# Nanobody swaps at the interface with a DUF480 domain-containing protein

The target was a DUF480 domain-containing protein from Enterobacteriaceae, possibly a single domain of it.

Target sequence: MNQRSLTPLEARVLAVLVEKESTVPDSYPLSANALTAGCNQKTARDPVMDVSEAEVLAAVEELKALH

Starting nanobody, numbered sequentially along the chain: QVQLQESGGGLVQAGGSLRLSCAASGNIFFISVMGWYRQAPGKERELVASISRGGRTNYADSVKGRFTISRDNAKNTVYLQMNSLKPEDTAVYYCAAAGYNPSMPFPLKESEYDYWGQGTQVTVSS

The predicted pose of the binder on its target:
């Protein structure tokens, strides 16, 4: 098992995936655009982020490599 | 890393029913799609049905109305209920699973599945 702390973006990506599976199941699996929108959502997010789709996709690849 | 275990195959008469199960275990957090493929002797493996973690489903035309894919999140298990079985449904049935990839839309292509079970034989006698 690869062990390191998640970056803030990696943690946000996981949280969005868990949230959206429950709240909008018909949109799951999320597209890159939808995942990025979820990460940048201004409500129910602390801190509010403004990350690019490319950054989100890189975070997804890092998370998958950890598992 | 992810293991898939099929069960429920067997011999059944035409018109009968079977229910296949596929239990997923291991590092399943990123598994976003599971499905069933089948391969009859002398034929290429083909999609039967697939289901996303959120419950979206896709079926091959040849099984629509007869087969139902479903999932039990608590057991990490996917089921294929097969009704009105025909001799042409005879095949080895494989469970498949894919990790989340935001660049690959549902439904997935066969090449996009990362994990495969050993297969379970379904034989439909006339």

All structures and binding outcomes described here were predicted by computer, and none was measured.

## CDR1 and CDR2

The first trial put lysine in place of the binder's Phe29 and tyrosine in place of Phe30. Phe29 had rested against target Leu14 and Val18, and Phe30 against Leu14, Leu63, Lys64 and His67. The pair was predicted to impair binding relative to the starting design. The variant could not be placed reliably, perhaps because a charge and a hydroxyl suited this largely nonpolar patch poorly.

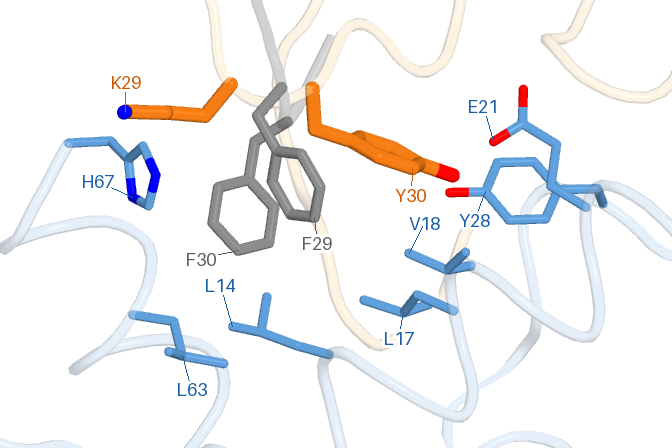
Lysine and tyrosine (orange) in place of Phe29 and Phe30 (gray), overlaid on the earlier pose near target Leu14, Val18 and His67 (blue). The close-ups each come from a single predicted structure, whose polar contacts are dashed; only those that persist from model to model count as bonds in the text.

Next came leucine in place of Asn27, which had grazed target His67, and histidine in place of Ser52, which had touched target Pro29 and hydrogen-bonded to the Tyr28 backbone. The calculation disfavored the combination. With no dependable structure, the cause remained unclear.

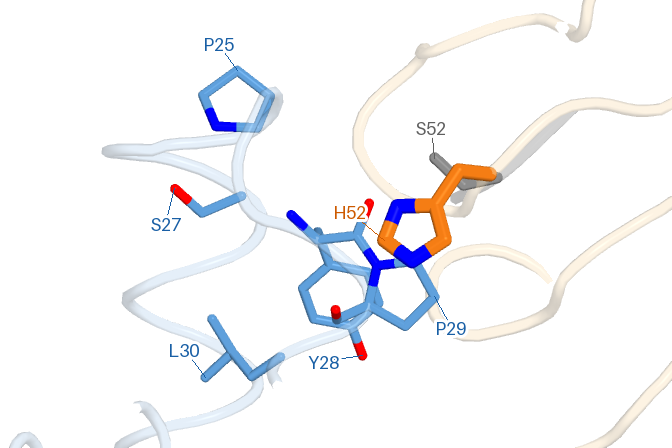
Histidine in place of Ser52, overlaid on the earlier pose beside target Tyr28 and Pro29.

## CDR1 and CDR3

The third trial combined methionine in place of Phe29, the contact to target Leu14 and Val18, with glycine in place of Tyr100. That tyrosine had lain among target Leu17, Pro29, Leu30, Leu35 and Val60, hydrogen-bonding to the Leu30 backbone and, through its own backbone, to Lys64. The swaps were predicted to be harmful. No clear binding arrangement emerged. Glycine probably left the ring's site empty, although methionine may have contributed.

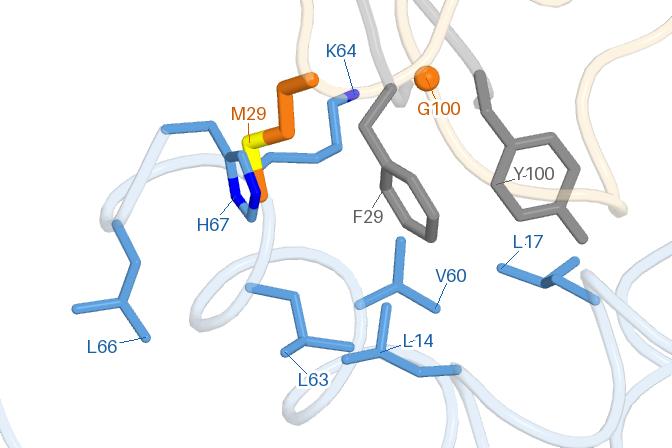
Glycine in place of Tyr100 and methionine in place of Phe29, overlaid on the earlier pose near target Leu14, Leu17 and Val60.

Aspartate in place of the same Tyr100 was then paired with leucine in place of Ser32, which had also touched target Pro29. This variant was disfavored against the starting design. Its position was uncertain, but burying a carboxylate among leucines would plausibly be costly.

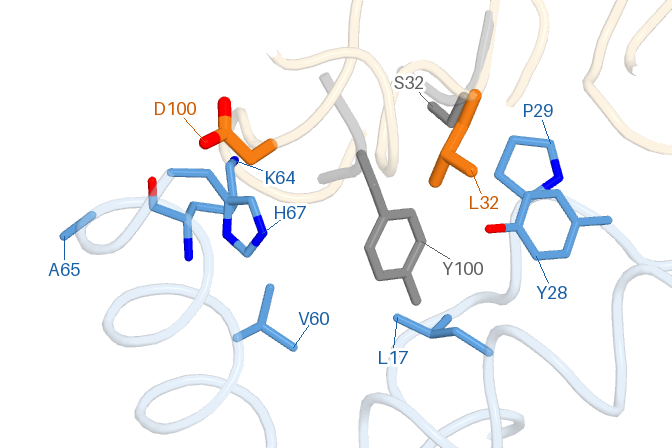
Aspartate in place of Tyr100 and leucine in place of Ser32, overlaid on the earlier pose near target Leu17, Pro29 and Val60.

The fifth trial introduced tryptophan in place of Phe30, beside target Leu14, Leu63, Lys64 and His67, and tyrosine in place of Phe106, which had only brushed target Pro29. Together they were predicted to improve binding, and both were carried forward. Trp30 kept the old contacts and reached target Leu17, Tyr106 settled against Pro29, and the binder's Phe29 lost target Val18. Fuller aromatic coverage may explain the gain, though neither swap was tested alone.

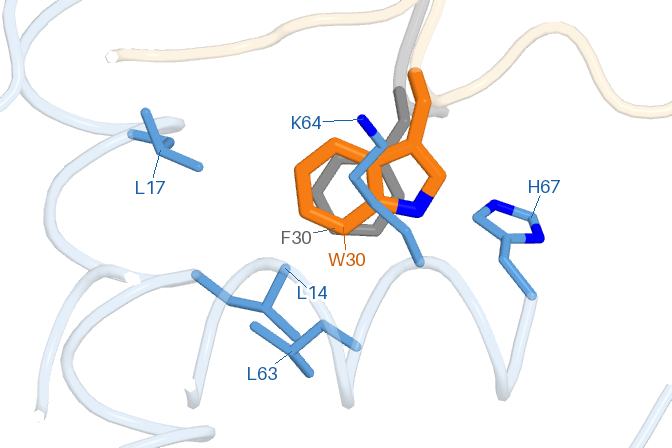
Tryptophan in place of Phe30, with target Leu14, Leu17, Leu63, Lys64 and His67.

On this new background, methionine in place of Phe29 accompanied glycine in place of Ser32. The phenylalanine had contacted target Leu14 and His67, and the serine Pro29. The calculation strongly disfavored the pair and gave no trustworthy placement. Losing a ring while adding backbone flexibility may have unsettled CDR1.

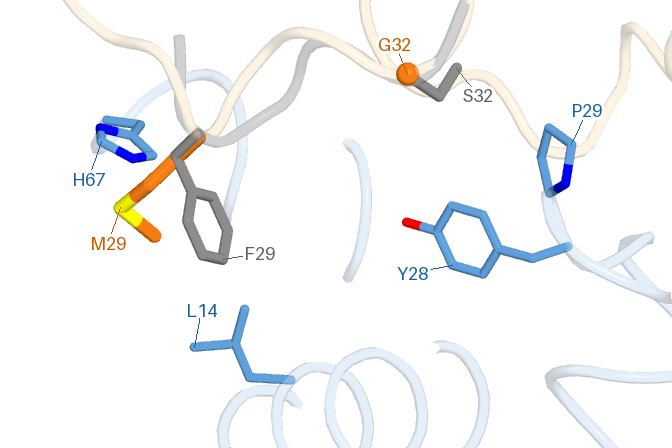
Methionine in place of Phe29 and glycine in place of Ser32, overlaid on the earlier pose near target Leu14, Pro29 and His67.

The seventh trial tested aspartate in place of Tyr100 alone, removing the ring from among target Leu17, Pro29, Leu30, Leu35 and Val60. It was predicted to be very harmful. New contacts could not be assigned, but a short, charged side chain probably could neither fill this nonpolar site nor reproduce the hydrogen bond to Leu30.

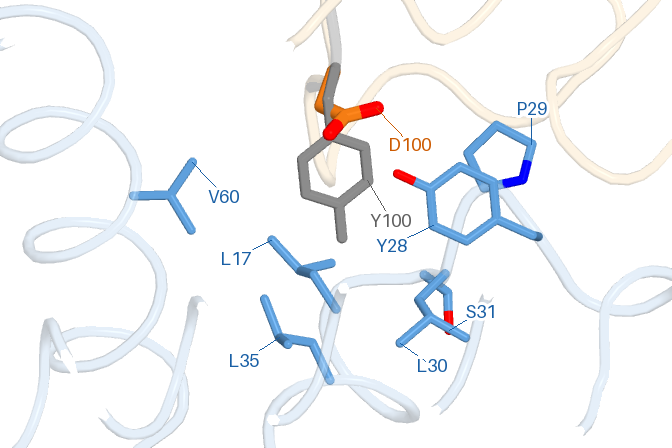
Aspartate in place of Tyr100, overlaid on the earlier pose among target Leu17, Leu30, Leu35 and Val60.

## The CDR2 salt bridge and neighboring loops

Leucine in place of Phe29, next to target Leu14 and His67, was tried with glutamate in place of Arg53, which had leaned on target Tyr28 and formed a salt bridge with Glu21. Binding was predicted to be severely impaired. No reliable complex resulted. Repulsion between the two glutamates was a likely factor, inseparable here from the loss of Phe29.

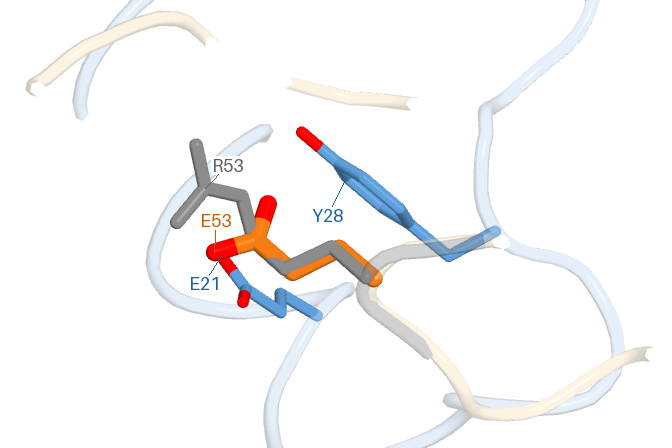
Glutamate in place of Arg53, overlaid on the earlier pose beside target Glu21 and Tyr28.

The ninth trial put lysine in place of Tyr100, in its leucine-lined site, and tyrosine in place of Pro102. The proline had touched target Ala32, Leu57 and Val60 and shared a backbone hydrogen bond with Ala32. These swaps were heavily disfavored. The binding geometry was unresolved; a buried charge, crowding at position 102, or both could have been responsible.

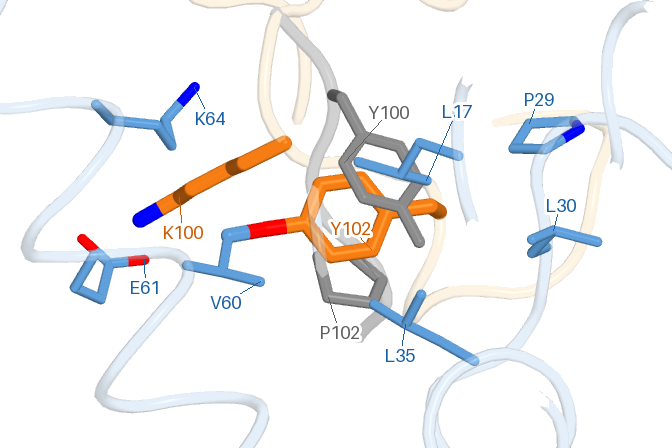
Lysine in place of Tyr100 and tyrosine in place of Pro102, with target Leu30, Leu35, Val60 and Glu61.

Leucine in place of Tyr100 followed as a single swap, at the residue that had hydrogen-bonded to the target's Leu30 backbone. It was predicted to impair binding greatly, and the variant had no well-defined pose. Hydrophobicity alone was apparently insufficient, suggesting a need for tyrosine's flat ring, its reach or its hydroxyl.

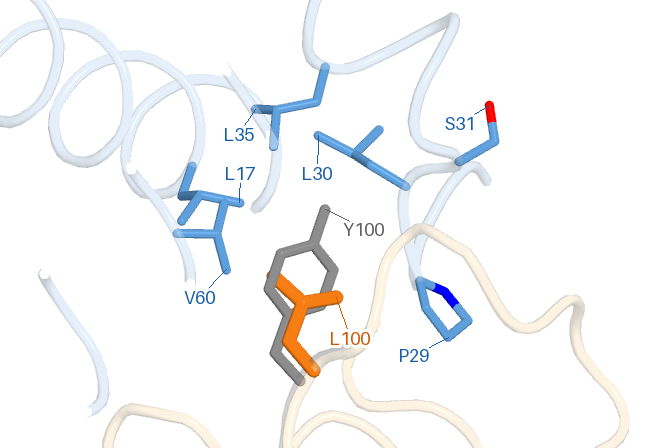
Leucine in place of Tyr100, with target Leu17, Pro29, Leu30 and Val60.

The eleventh trial put phenylalanine in place of Ser52, which had hydrogen-bonded to the backbone of target Tyr28. The swap was predicted to be harmless but no better, and it was not kept. Phe52 lay against target Pro29, while the binder's Asn27 gained contact with target His67 and its Arg56 lost target Asp26. New packing may have roughly offset the missing hydrogen bond.

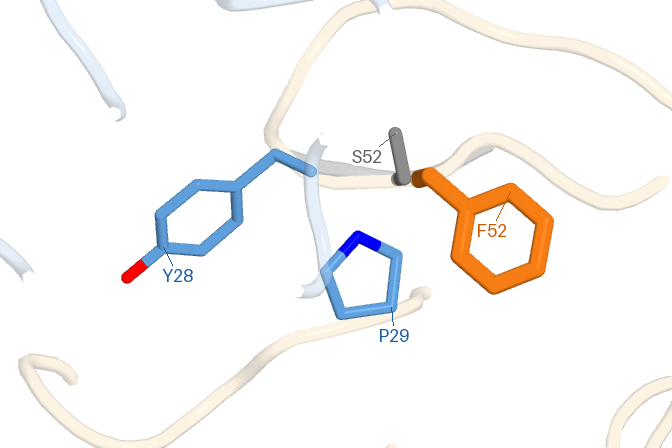
Phenylalanine in place of Ser52, with target Tyr28 and Pro29.

Serine in place of Arg53, the partner of target Glu21 and Tyr28, was combined with tryptophan in place of Tyr100, the partner of target Leu30 and its nonpolar neighbors. The calculation strongly disfavored this variant, leaving its contacts undetermined. Serine could not form the salt bridge, and tryptophan may have fitted the tyrosine site poorly.

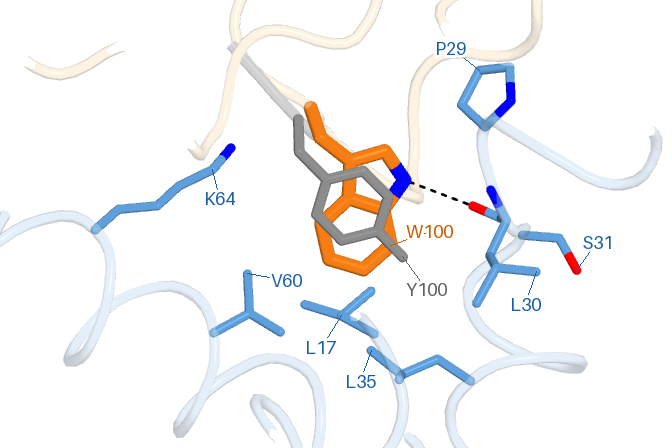
Tryptophan in place of Tyr100, with target Leu17, Leu30, Leu35 and Val60.

The thirteenth trial introduced proline in place of Gly54, which had made only glancing contact with target Pro25 and Tyr28. This swap was predicted to be helpful and joined the best design so far. Pro54 packed against target Glu21, Pro25 and Tyr28; elsewhere, binder Val33 met target Pro29 and binder Arg56 left target Asp26. The ring probably supplied missing surface and may also have stiffened CDR2.

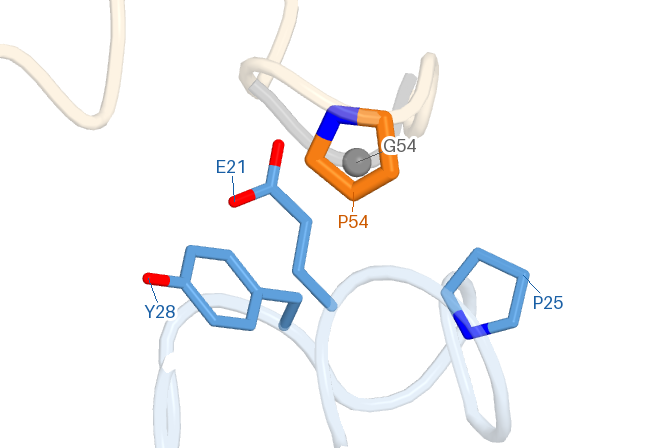
Proline in place of Gly54, with target Glu21, Pro25 and Tyr28.

## CDR3 and its surroundings

Aspartate in place of Tyr100 was next combined with arginine in place of Tyr106. Both rings had contacted target Pro29, and Tyr100 had retained its other partners. The pair was predicted to be highly harmful. No credible pose was found, and the earlier single swap suggested that aspartate alone could account for the loss.

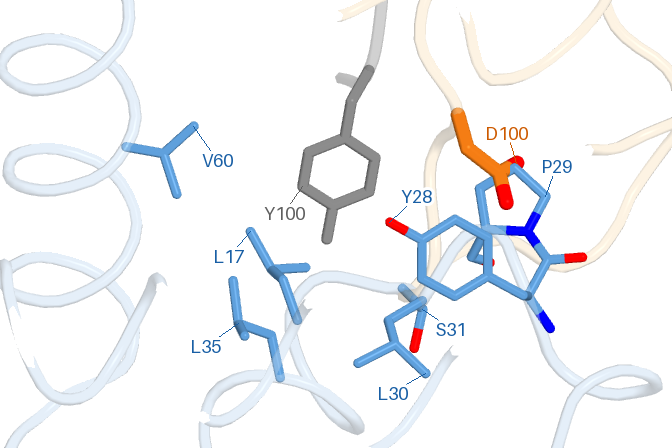
Aspartate in place of Tyr100, overlaid on the earlier pose near target Pro29, Leu30 and Leu35.

The fifteenth trial put glycine in place of Phe29, then touching target Leu14, and arginine in place of Pro102, which sat against target Ala32, Leu57 and Val60. A large impairment of binding was predicted. The variant could not be positioned with confidence, possibly because it gave up two nonpolar contacts and loosened both loops.

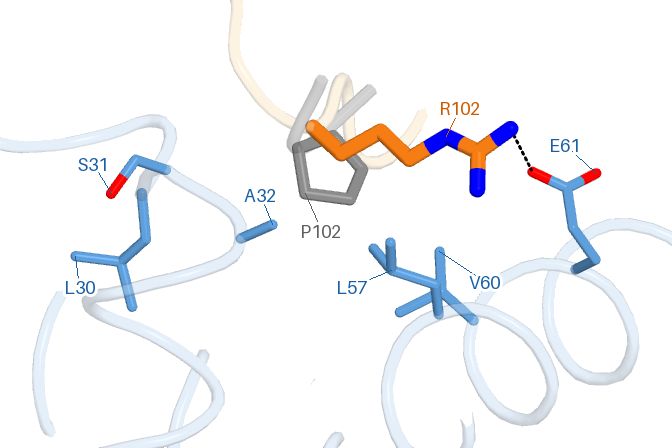
Arginine in place of Pro102, with target Ala32, Leu57, Val60 and Glu61.

Threonine in place of Ser52 came together with isoleucine in place of Gly99. By then the serine only skimmed target Tyr28 and Pro29, and the glycine had no consistent target contact. The calculation favored the pair, and both were kept. Thr52 rested on target Tyr28 and Ile99 on target Lys64. Binder Ser32 shifted from target Pro29 to Tyr28, and binder Arg53 and Arg56 gained target Tyr28 and Asp26, respectively. Binder Val33 lost target Pro29, and binder Pro102 lost target Val60. Added packing from the branched side chains plausibly outweighed these losses, though their separate shares were unknown.

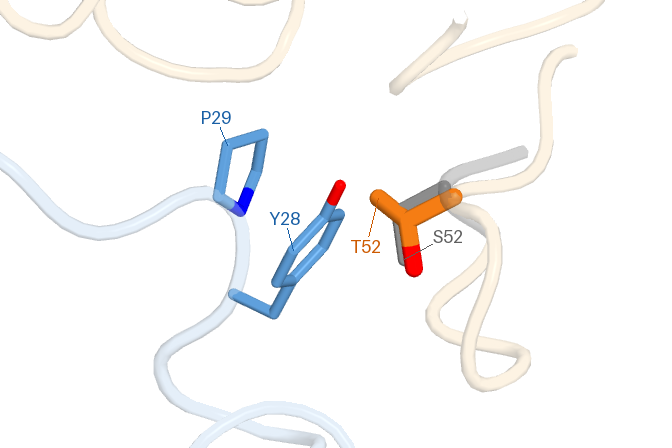
Threonine in place of Ser52, with target Tyr28 and Pro29.

The seventeenth trial tested serine in place of Pro102, which had touched target Ala32 and Leu57. It was predicted to be harmful and was not adopted. Ser102 kept the backbone hydrogen bond and contact with Ala32 and added target Ser31, but lost Leu57. Proline's nonpolar ring or its rigidity therefore seemed to matter.

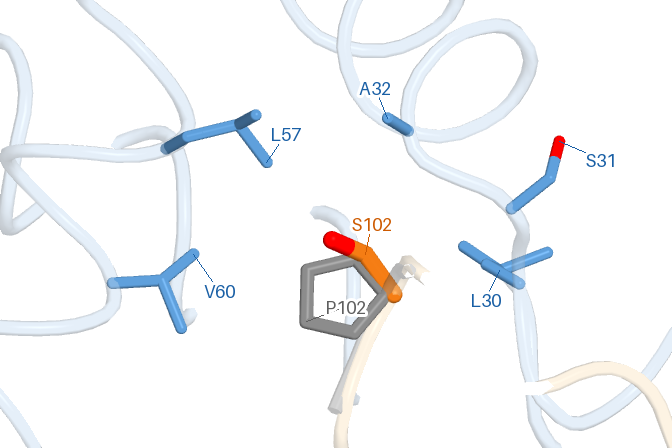
Serine in place of Pro102, with target Ser31, Ala32 and Leu57.

## The whole interface

The best design overall came from the sixteenth trial and carried Trp30, Thr52, Pro54, Ile99 and Tyr106. It was predicted to bind far better than the starting nanobody, with moderate confidence in the modelled interface.

Final sequence: QVQLQESGGGLVQAGGSLRLSCAASGNIFWISVMGWYRQAPGKERELVASITRPGRTNYADSVKGRFTISRDNAKNTVYLQMNSLKPEDTAVYYCAAAIYNPSMPYPLKESEYDYWGQGTQVTVSS

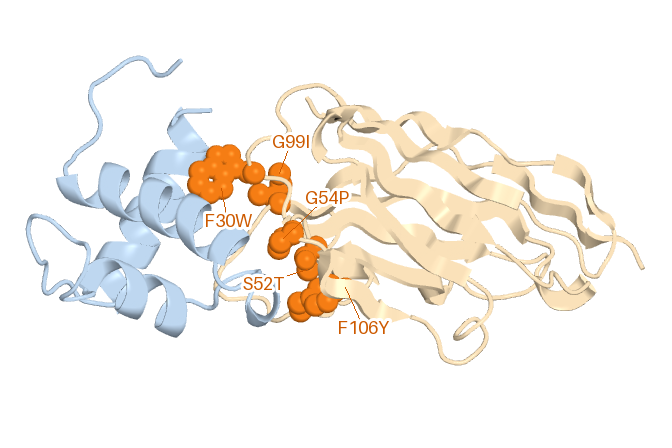
The final complex, with the target pale blue, the binder pale orange and side chains that differ from the start as orange spheres.

The predictions most clearly favored keeping tyrosine at binder position 100, where it covered target Leu17, Pro29, Leu30 and Val60 and hydrogen-bonded to the Leu30 backbone. Single swaps also supported proline at 102, against target Ala32 and Leu57, and proline at 54, against target Glu21, Pro25 and Tyr28.

Paired swaps gave less direct support for aromatic residues at binder positions 29 and 30, facing target Leu14 and His67, and for arginine at 53, opposite target Glu21. The binder's Trp30 with Tyr106, and Thr52 with Ile99, were favored as pairs, and position 52 also tolerated phenylalanine. The calculation disfavored every variant that replaced the binder's Tyr100, Pro102, Phe29 or Arg53. Overall, it favored keeping those residues, adding packing around them, and avoiding new charges on the target's nonpolar patches or an acid facing its Glu21.